User: The target is a DUF2787 domain-containing protein from Vibrionaceae.

Target sequence: MKRELLVHGKDLALPKSLHRHLEVVLDSFSLRADINRLSVNFRDISYYHRREGLHPVEMRFERDEDNRHIWKLVFIASFSYPDEHSPNVAPELYFNFKRGWFYQPDIQGCELARPQVIDLFTSWALAFCRQLRNQHFDDISANEIRT

Starting minibinder: MSDRRERLKKLIESFREKFGDAAAERILERFRKSSEDPEEYFRSLLEMFEIFAEDFGDSRIRS

Structure prediction before any mutation:
């Protein structure tokens, strides 16, 4: 049975193209039947080695309680090096659909439903979808999280 | 009161270990600039770092 994607909450919707691509990504993994929580990491390895290329992205999904083929999007986060001397990437954008909350450095966190956040997410999602279509991420992997 | 302060310190240290000092200081600096009420400032920081610990505790994004 194909995996179906739903988005938590009512504050934001995915562009249809991104929704379809993410369902394809979810279907591509062999997942244990007993796991209910999953992260998918989208990485451009050059970014870690040379600080050039696409910023890494993590998406969190949780299985629907009633329909085991349904996965609900919990959050989308992108990461970057905060400065040239930082050894690790850190959150730079954080859209939490389940909590209805948005975070970005230099801005206090706010509700996901703010018009400016909706506009930012729409632009980000269309760009991300293009990057995904063009296979610019060279490492797409699943992390199964036991609950 | 001291339980909440100690919990916040532990949460901040966990964040620093995962994402580095610069990222932690950006969050702390932003909150210092934005709040006049010490209790609201403290509660907002605690809430933010609790969320990040819950969501990113199992993250493999740095590797």
């Amino acid at each position: 049975m194909k995996r179906e994607l739903l988005v938590h909450g009512k504050d934001l919707a995915l562009p249809k193209s991104l929704h379809r691509h993410l369902e394809v990504v979810l279907d591509s993994f062999s997942l244990r039947a007993d796991i209910n929580r999953l992260s998918v990491n989208f990485r451009d390895i050059s970014y870690y080695h040379r600080r050039e290329g696409l910023h890494p992205v993590e998406m969190r999904f949780e299985r629907d309680e009633d329909n085991r083929h349904i996965w609900k999007l919990v959050f989308i986060a992108s990461f970057s090096y905060p400065d040239e001397h930082s050894p690790n990437v850190a959150p730079e954008l954080y859209f939490n659909f389940k909590r209805g909350w948005f975070y970005q450095p230099d801005i206090q966190g706010c509700e996901l439903a703010r018009p400016q956040v909706i506009d930012l997410f729409t632009s980000w999602a269309l760009a991300f979808c293009r990057q995904l279509r063009n296979q610019h991420f060279d490492d797409i992997s699943a992390n199964e999280i036991r609950t | 009161m001291s339980d909440r302060r100690e919990r916040l310190k532990k949460l901040i240290e966990s964040f620093r270990e995962k994402f580095g000092d610069a990222a932690a200081e950006r969050i702390l600096e932003r909150f210092r600039k934005s709040s006049e009420d010490p209790e609201e400032y403290f509660r907002s920081l605690l809430e933010m770092f609790e969320i990040f610990a819950e969501d990113f505790g199992d993250s493999r994004i740095r590797s």

All structures and binding effects here are computed, not measured.

The first variant puts glutamine in place of the binder's Glu25 and Met48, and proline in place of Ile51. Glu25 has no steady contact, Met48 rests on target Trp101 and Tyr103, and Ile51 on target Tyr94, Arg99 and Trp101. What happens?

Reply: Predicted affinity decreases sharply, and no reliable pose emerges. Proline probably disrupts the third helix, while glutamine may suit the aromatic patch less than methionine. The starting design remains the incumbent.

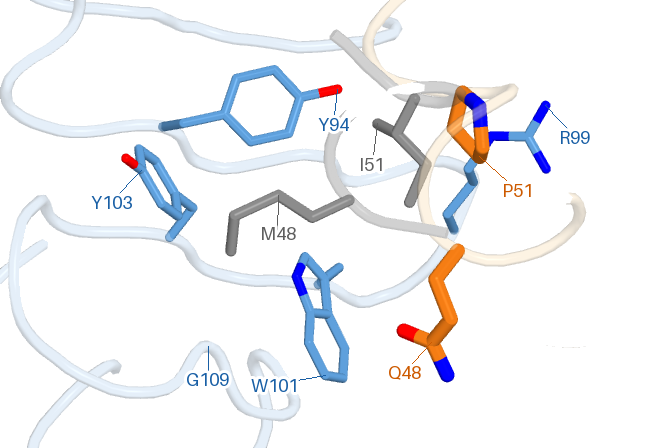
Proline at 51 and glutamine at 48 near target Tyr94, Trp101 and Tyr103, with old side chains gray, new ones orange and target residues blue. Here and below, any dashes link polar atoms that lie close in one sampled model; some don't hold up in repeat predictions, and the text doesn't count them.

User: What about arginine in place of Lys33, isoleucine in place of Ser34 and leucine in place of Ser44? Only Ser34 has a steady contact, a hydrogen bond to target Gln108.

Reply: Predicted affinity increases, and all three edits carry forward. Ile34 packs against target Gln108, Arg33 grazes target Pro105, and Leu44 has no lasting partner. Added nonpolar contact may help, though no edit is isolated.

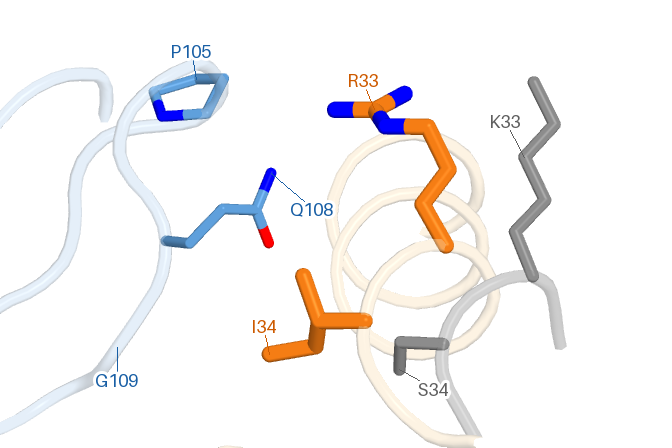
Isoleucine at 34 and arginine at 33 beside target Pro105 and Gln108.

User: Next come valine in place of Ala22, methionine in place of Glu47 and asparagine in place of Arg62. The old residues touch target Pro82, Trp101 and Asn88, respectively.

Reply: This becomes the incumbent, as predicted affinity increases. Those contacts persist, and Asn62 adds a hydrogen bond to the backbone of target Val89. Valine and methionine plausibly offer the proline and tryptophan rings more nonpolar surface.

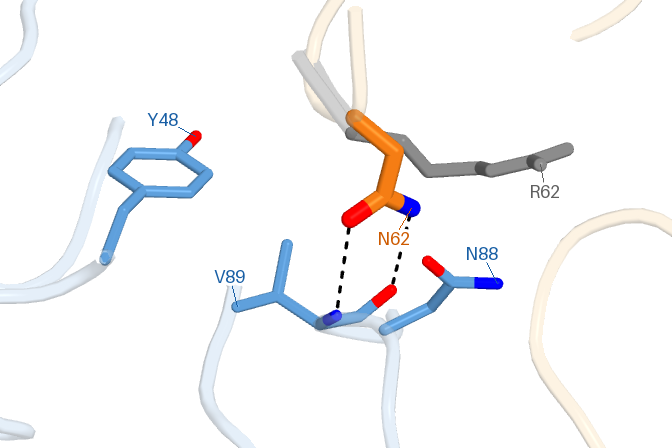
Asparagine at 62 near target Asn88 and Val89.

User: And alanine in place of Arg30, leucine in place of Phe31 and asparagine in place of Ile61? Arg30 bonds to the target backbone at Gln104, Ile107 and Gly109. Phe31 touches target Cys110, and Ile61 nestles among target Asn41, Pro56, Phe79 and Val89.

Reply: There is a large decrease in predicted affinity. Ala30 touches only target Asp106, and Leu31 loses contact. Asn61 keeps a backbone bond to target Tyr48 but packs only against Phe79, suggesting a polar group fills this largely hydrophobic site poorly.

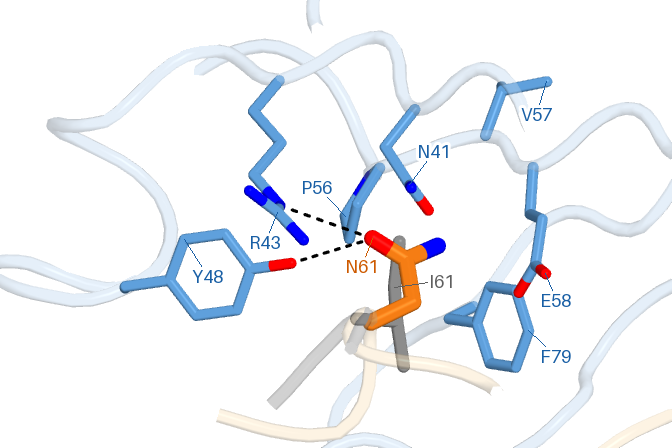
Asparagine at 61 among target Asn41, Tyr48, Pro56 and Phe79.

User: Suppose alanine in place of Arg30 comes with glutamine in place of Glu25 and Arg26. Arg26 packs against target Pro82 and bonds to its backbone; Glu25 has no partner.

Reply: Predicted affinity is essentially unchanged, so the incumbent stays. Gln26 shifts to target Pro105, and Ala30 only brushes the target. Both arginines look dispensable, which points to position 31 or 61 for the previous loss.

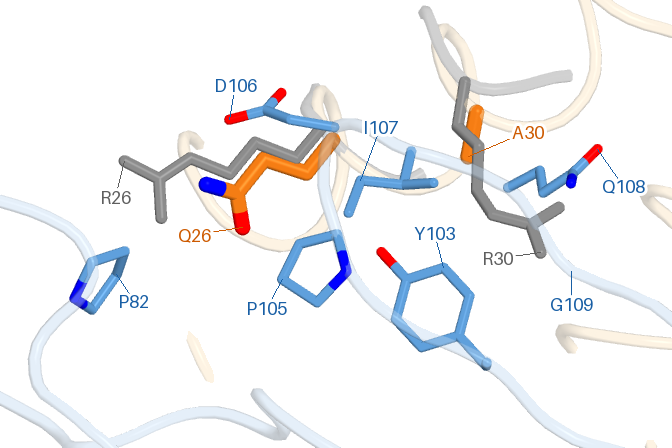
Alanine at 30 and glutamine at 26 near target Pro82, Tyr103 and Pro105.

User: How about lysine in place of Arg30, histidine in place of Phe52 and arginine in place of Ile61? Phe52 lies against target Pro91, Tyr94 and Tyr103; the others hold their loop and hydrophobic site.

Reply: Predicted affinity decreases steeply, and the binder docks differently. Lys30 moves toward target Glu92, His52 bonds to target Gln104, and Arg61 finds no partner. Polar replacements at two hydrophobic contacts probably undermine the original pose.

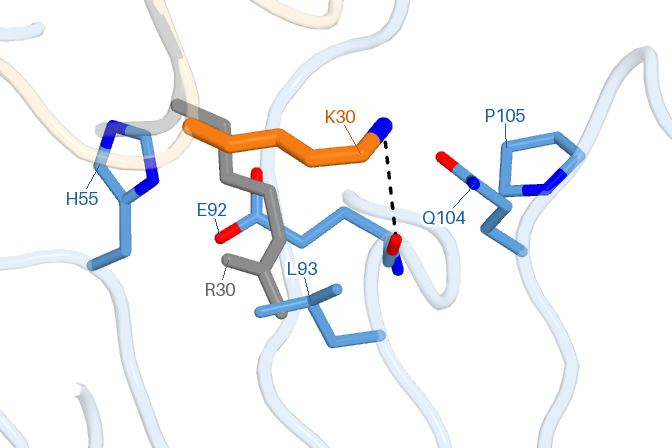
Lysine at 30 near target Glu92, Leu93 and Gln104, with the old binder laid onto the new pose.

User: Now take serine in place of Ile51, methionine in place of Phe52 and asparagine in place of Asp58. The first two share target Tyr94, while Asp58 touches target Ile145 and bonds through its backbone to Asn143.

Reply: Predicted affinity holds level, and nothing is adopted. Ser51 hydrogen-bonds to target Tyr94, perhaps offsetting lost packing. Met52 still meets target Tyr94 and Tyr103, and Asn58 keeps the aspartate's contacts without its charge.

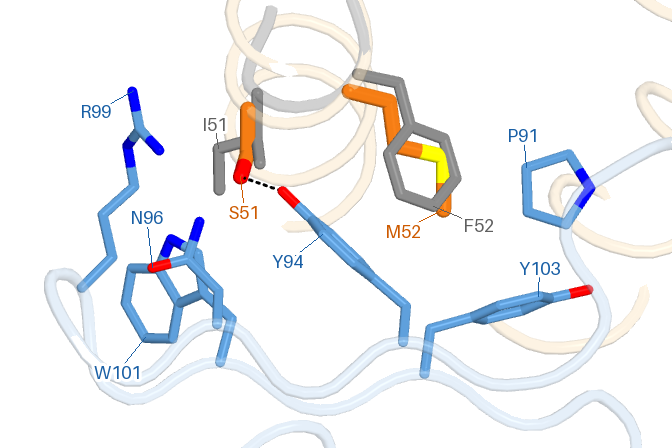
Serine at 51 and methionine at 52 beside target Tyr94, Trp101 and Tyr103.

User: What of tryptophan in place of Phe19, arginine in place of Ala23 and serine in place of Asn62? Phe19 sits on target Phe79, Ala90 and Pro91, Ala23 skims target Pro82 and Ala90, and Asn62 holds target Asn88 and Val89.

Reply: The pose changes and predicted affinity decreases. Arg23 forms a salt bridge with target Asp106, which Trp19 just grazes, and Ser62 loses contact. The larger side chains may not fit the original site.

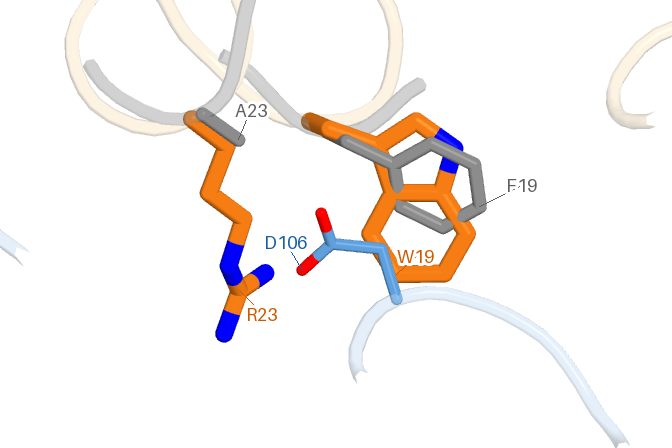
Tryptophan at 19 and arginine at 23 near target Asp106, with the old binder laid onto the new pose.

User: Consider lysine in place of Arg26, asparagine in place of Ile34 and leucine in place of Phe52. These currently contact target Pro82, Gln108 and the patch around Tyr94, respectively.

Reply: No real change in predicted affinity follows, so the incumbent stands. Lys26 reproduces the arginine's contacts, Asn34 hydrogen-bonds to target Gln108, and Leu52 retains target Tyr94. Position 52 apparently can manage with a nonaromatic hydrophobic residue.

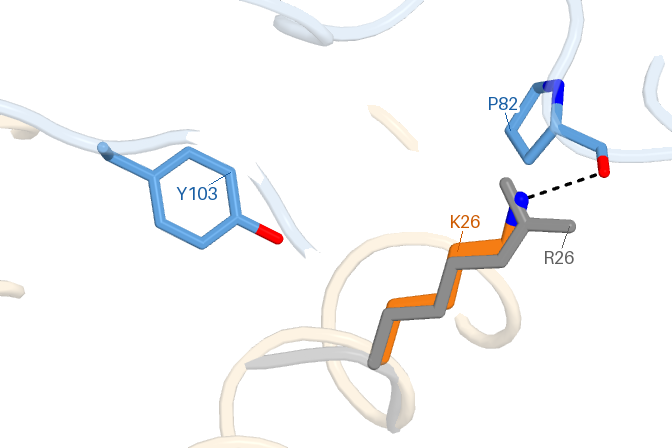
Lysine at 26 near target Pro82 and Tyr103.

User: What if asparagine in place of Ile34, by target Gln108, accompanies tyrosine in place of both Asp55 and Ile61? Asp55 hydrogen-bonds to target Tyr94 and Asn96, and Ile61 occupies the site by target Phe79.

Reply: Predicted affinity decreases greatly, with no dependable pose. Since Asn34 was tolerated before, the tyrosines are the likelier cause. Their rings may crowd sites suited to shorter residues.

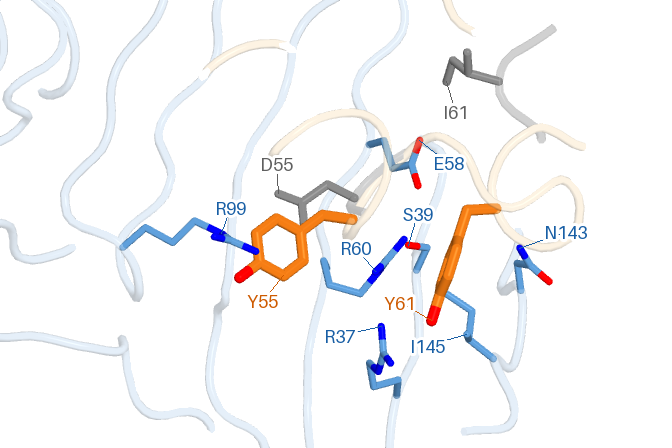
Tyrosines at 55 and 61 near target Arg37, Glu58 and Arg60, with the variant laid onto the earlier pose.

User: Next are tryptophan in place of Ala23, threonine in place of Arg60 and glutamine in place of Asn62. Ala23 skims target Ala90, the binder's Arg60 bonds to target Arg43 and Asn143, and Asn62 to target Val89.

Reply: These bring a decrease in predicted affinity. Trp23 packs against target Ala90 and Pro91, and Gln62 keeps the backbone bond. Thr60 trades target Asn143 for Asn41, which may be costly, but the contacts offer no clear explanation.

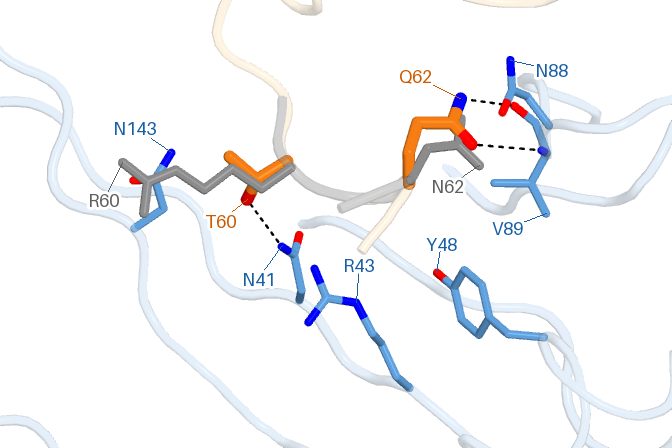
Glutamine at 62 and threonine at 60 near target Asn41, Arg43, Val89 and Asn143.

User: And leucine in place of Glu54, glutamate in place of Asp55 and serine in place of Arg60? Glu54 pairs with target Arg37, Asp55 with target Tyr94 and Asn96, and Arg60 with target Asn143.

Reply: Predicted affinity decreases heavily. Leu54 cannot form the salt bridge, and Ser60 loses target Asn143. Glu55 gains salt bridges to target Arg60 and Arg99 but gives up Tyr94 and Asn96, suggesting that aspartate's shorter reach matters more than charge alone.

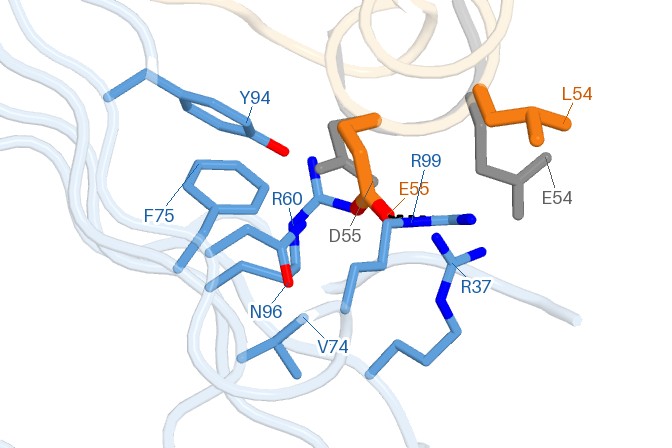
Glutamate at 55 and leucine at 54 among target Arg37, Arg60, Tyr94, Asn96 and Arg99.

User: How do valine in place of Ile27, alanine in place of Arg30 and serine in place of Ile51 fare? Ile27 touches target Tyr103, Arg30 the loop after it, and Ile51 target Tyr94, Arg99 and Trp101.

Reply: Predicted affinity increases, giving a new incumbent. Val27 keeps target Tyr103, and Ser51 hydrogen-bonds to target Tyr94 and Asn96. Ala30 only brushes the loop, possibly making room for the binder's Arg33, which now bonds to the backbone of target Pro105 and Ile107. Ala30 and Ser51 each appeared in neutral variants, so the gain may depend on the combination.

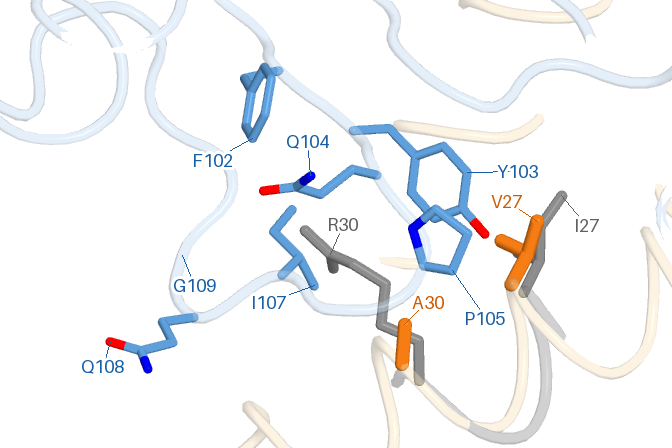
Alanine at 30 and valine at 27 beside target Tyr103, Pro105 and Ile107.

User: Now picture tryptophan in place of Ser51 and Ile61, with leucine in place of Asp58. Ser51 bonds to target Tyr94 and Asn96, Asp58 to target Asn143, and Ile61 sits by target Phe79.

Reply: The decrease in predicted affinity is large. Trp51 lies against target Arg99 and Trp101 without serine's bonds, while Leu58 and Trp61 lose contact. Tryptophan is probably too bulky at 61, dislodging the tail.

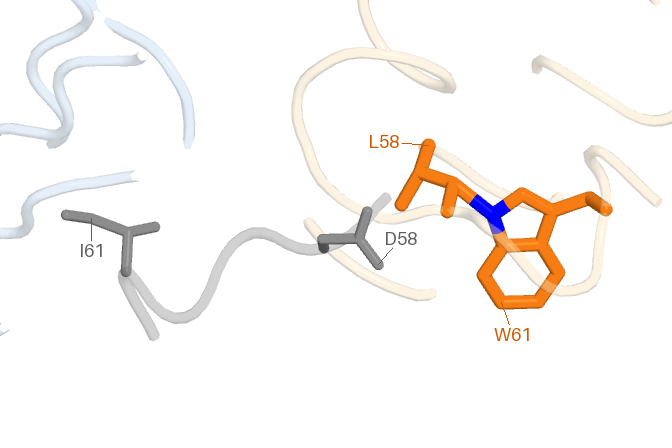
Tryptophan at 61 and leucine at 58, with the old binder laid onto the new pose and no target residue close enough to draw.

User: What about tyrosine in place of Arg26, aspartate in place of Ser51 and arginine in place of Glu54? Their present partners include target Pro82, Tyr94 and Arg37, respectively.

Reply: Predicted affinity decreases. Tyr26 retains target Pro82, and Asp51 swaps its hydrogen bonds for a salt bridge to target Arg99. Arg54 sits close to that same arginine, so repulsion likely contributes.

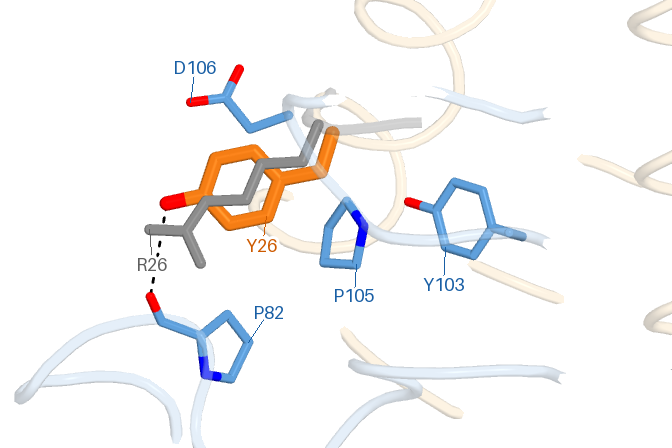
Tyrosine at 26 near target Pro82 and Pro105.

User: Then there is tryptophan in place of Arg33 and Asn62, with glutamine in place of Arg60. Arg33 bonds to target Pro105 and Ile107, Asn62 to target Val89, and Arg60 to target Arg43 and Asn143.

Reply: Here predicted affinity decreases. Trp33 rests on target Gln108 and Gly109, Trp62 makes only glancing contact, and Gln60 touches target Asn143 without bonding to it. Each edit removes hydrogen bonding that packing seemingly cannot replace.

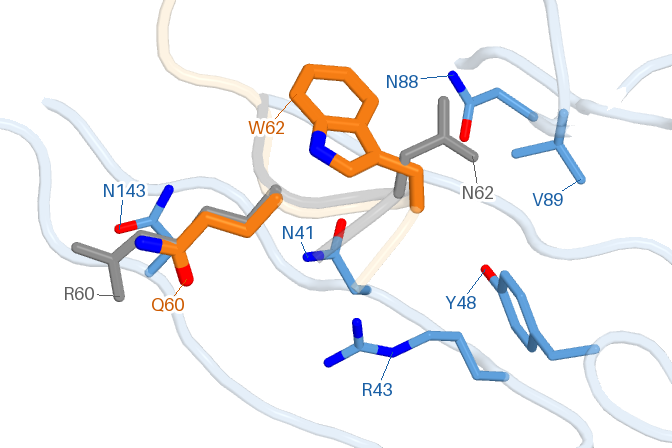
Glutamine at 60 and tryptophan at 62 near target Arg43, Tyr48, Val89 and Asn143.

User: Suppose we have lysine in place of Ala23, aspartate in place of Phe31 and methionine in place of Ser51. Ala23 skims target Pro82 and Ala90, Phe31 covers target Tyr103 and Cys110, and Ser51 bonds to target Tyr94 and Asn96.

Reply: Predicted affinity decreases, although Lys23 adds bonds to target Pro91 and Tyr103. Met51 packs as isoleucine did, without serine's bonds. Asp31 hardly reaches the target and Arg33 loses its backbone bonds, so the phenylalanine may help seat this helix.

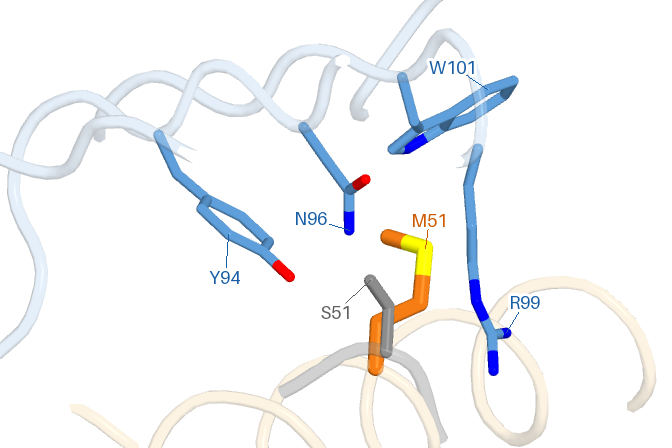
Methionine at 51 beside target Tyr94, Arg99 and Trp101.

User: And arginine in place of Phe31, lysine in place of Ser59 and tyrosine in place of Arg60? Phe31 covers target Tyr103 and Cys110, Ser59 bonds to target Glu58, and Arg60 to target Arg43 and Asn143.

Reply: Predicted affinity decreases sharply. Arg31 bonds to the backbone of target Phe102 but loses the ring's packing. Lys59 has no partner, and Tyr60 bonds to target Glu58 instead of Arg43 and Asn143. Both the helix and the tail probably sit less well.

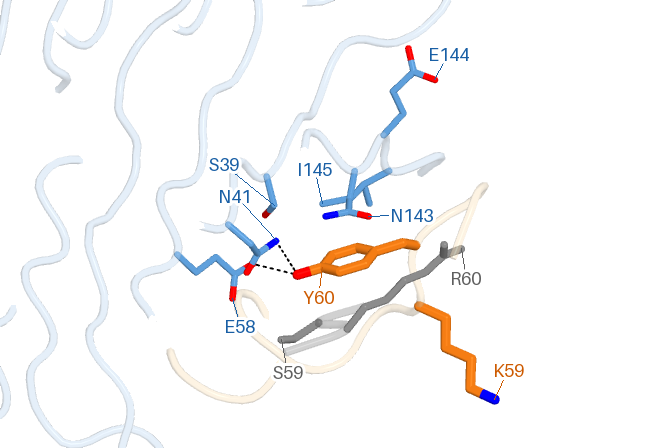
Tyrosine at 60 and lysine at 59 near target Glu58, Asn143 and Ile145, with the old binder laid onto the new pose.

User: What happens with leucine in place of Lys18, lysine in place of Glu36 and glycine in place of Asp58? Lys18 grazes target Asn88, Glu36 has no steady partner, and Asp58 contacts target Asn143 and Ile145.

Reply: Predicted affinity stays about the same, and the incumbent is kept. Leu18 and Lys36 remain peripheral. Gly58 merely brushes target Asn143, suggesting the aspartate contributes little.

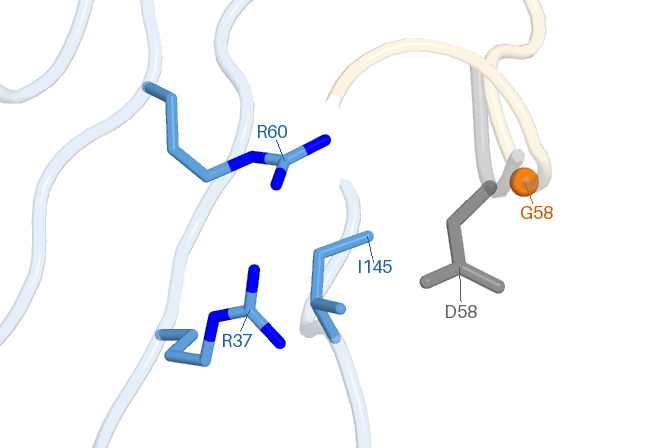
Glycine at 58 near target Arg37, Arg60 and Ile145.

User: Which design is best overall, and what does this target want?

Reply: The best carries Val22, Val27, Ala30, Arg33, Ile34, Leu44, Met47, Ser51 and Asn62. Its modelled interface is confident, and its predicted affinity is far above the starting design's.

Final sequence: MSDRRERLKKLIESFREKFGDVAAERVLEAFRRISEDPEEYFRLLLMMFESFAEDFGDSRINS

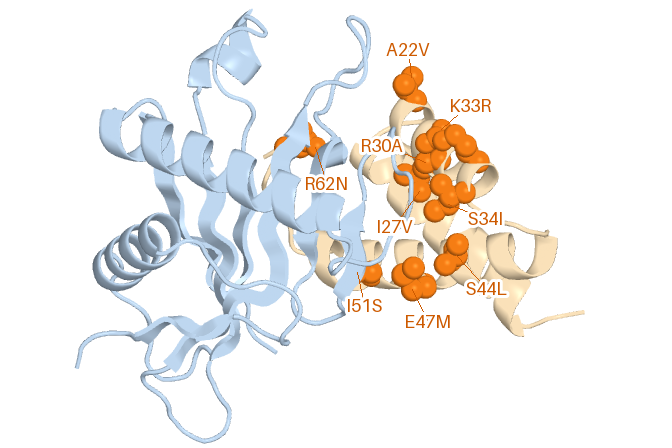
The final complex, with the target pale blue, the binder pale orange and side chains differing from the start as orange spheres.

Because edits came in groups, individual preferences are inferences. The predictions favor a hydrophobic face, with the binder's Phe19 and Phe56 over target Phe79 and Pro91, and its Val27, Phe31, Met47, Met48 and Phe52 across target Tyr94, Trp101 and Tyr103. Position 52 tolerates methionine or leucine.

Short polar side chains, Ser51 and Asp55, suit target Tyr94 and Asn96, while acidic Glu54 suits the neighboring target arginines. Small residues at binder positions 23 and 30 fit well, with Arg33 reaching the target backbone. In the tail, the predictions favor Ile61 in its hydrophobic site, flanked by hydrogen-bonding Arg60 and Asn62. Every variant replacing Ile61 or Asp55 shows a large predicted loss.

Binder positions 18, 25, 26, 36 and 58 look more forgiving. The predictions argue against proline in the third helix, positive charge at 54, charged residues at 31, longer side chains at 23 or 55, and polar or bulky aromatic residues at 61.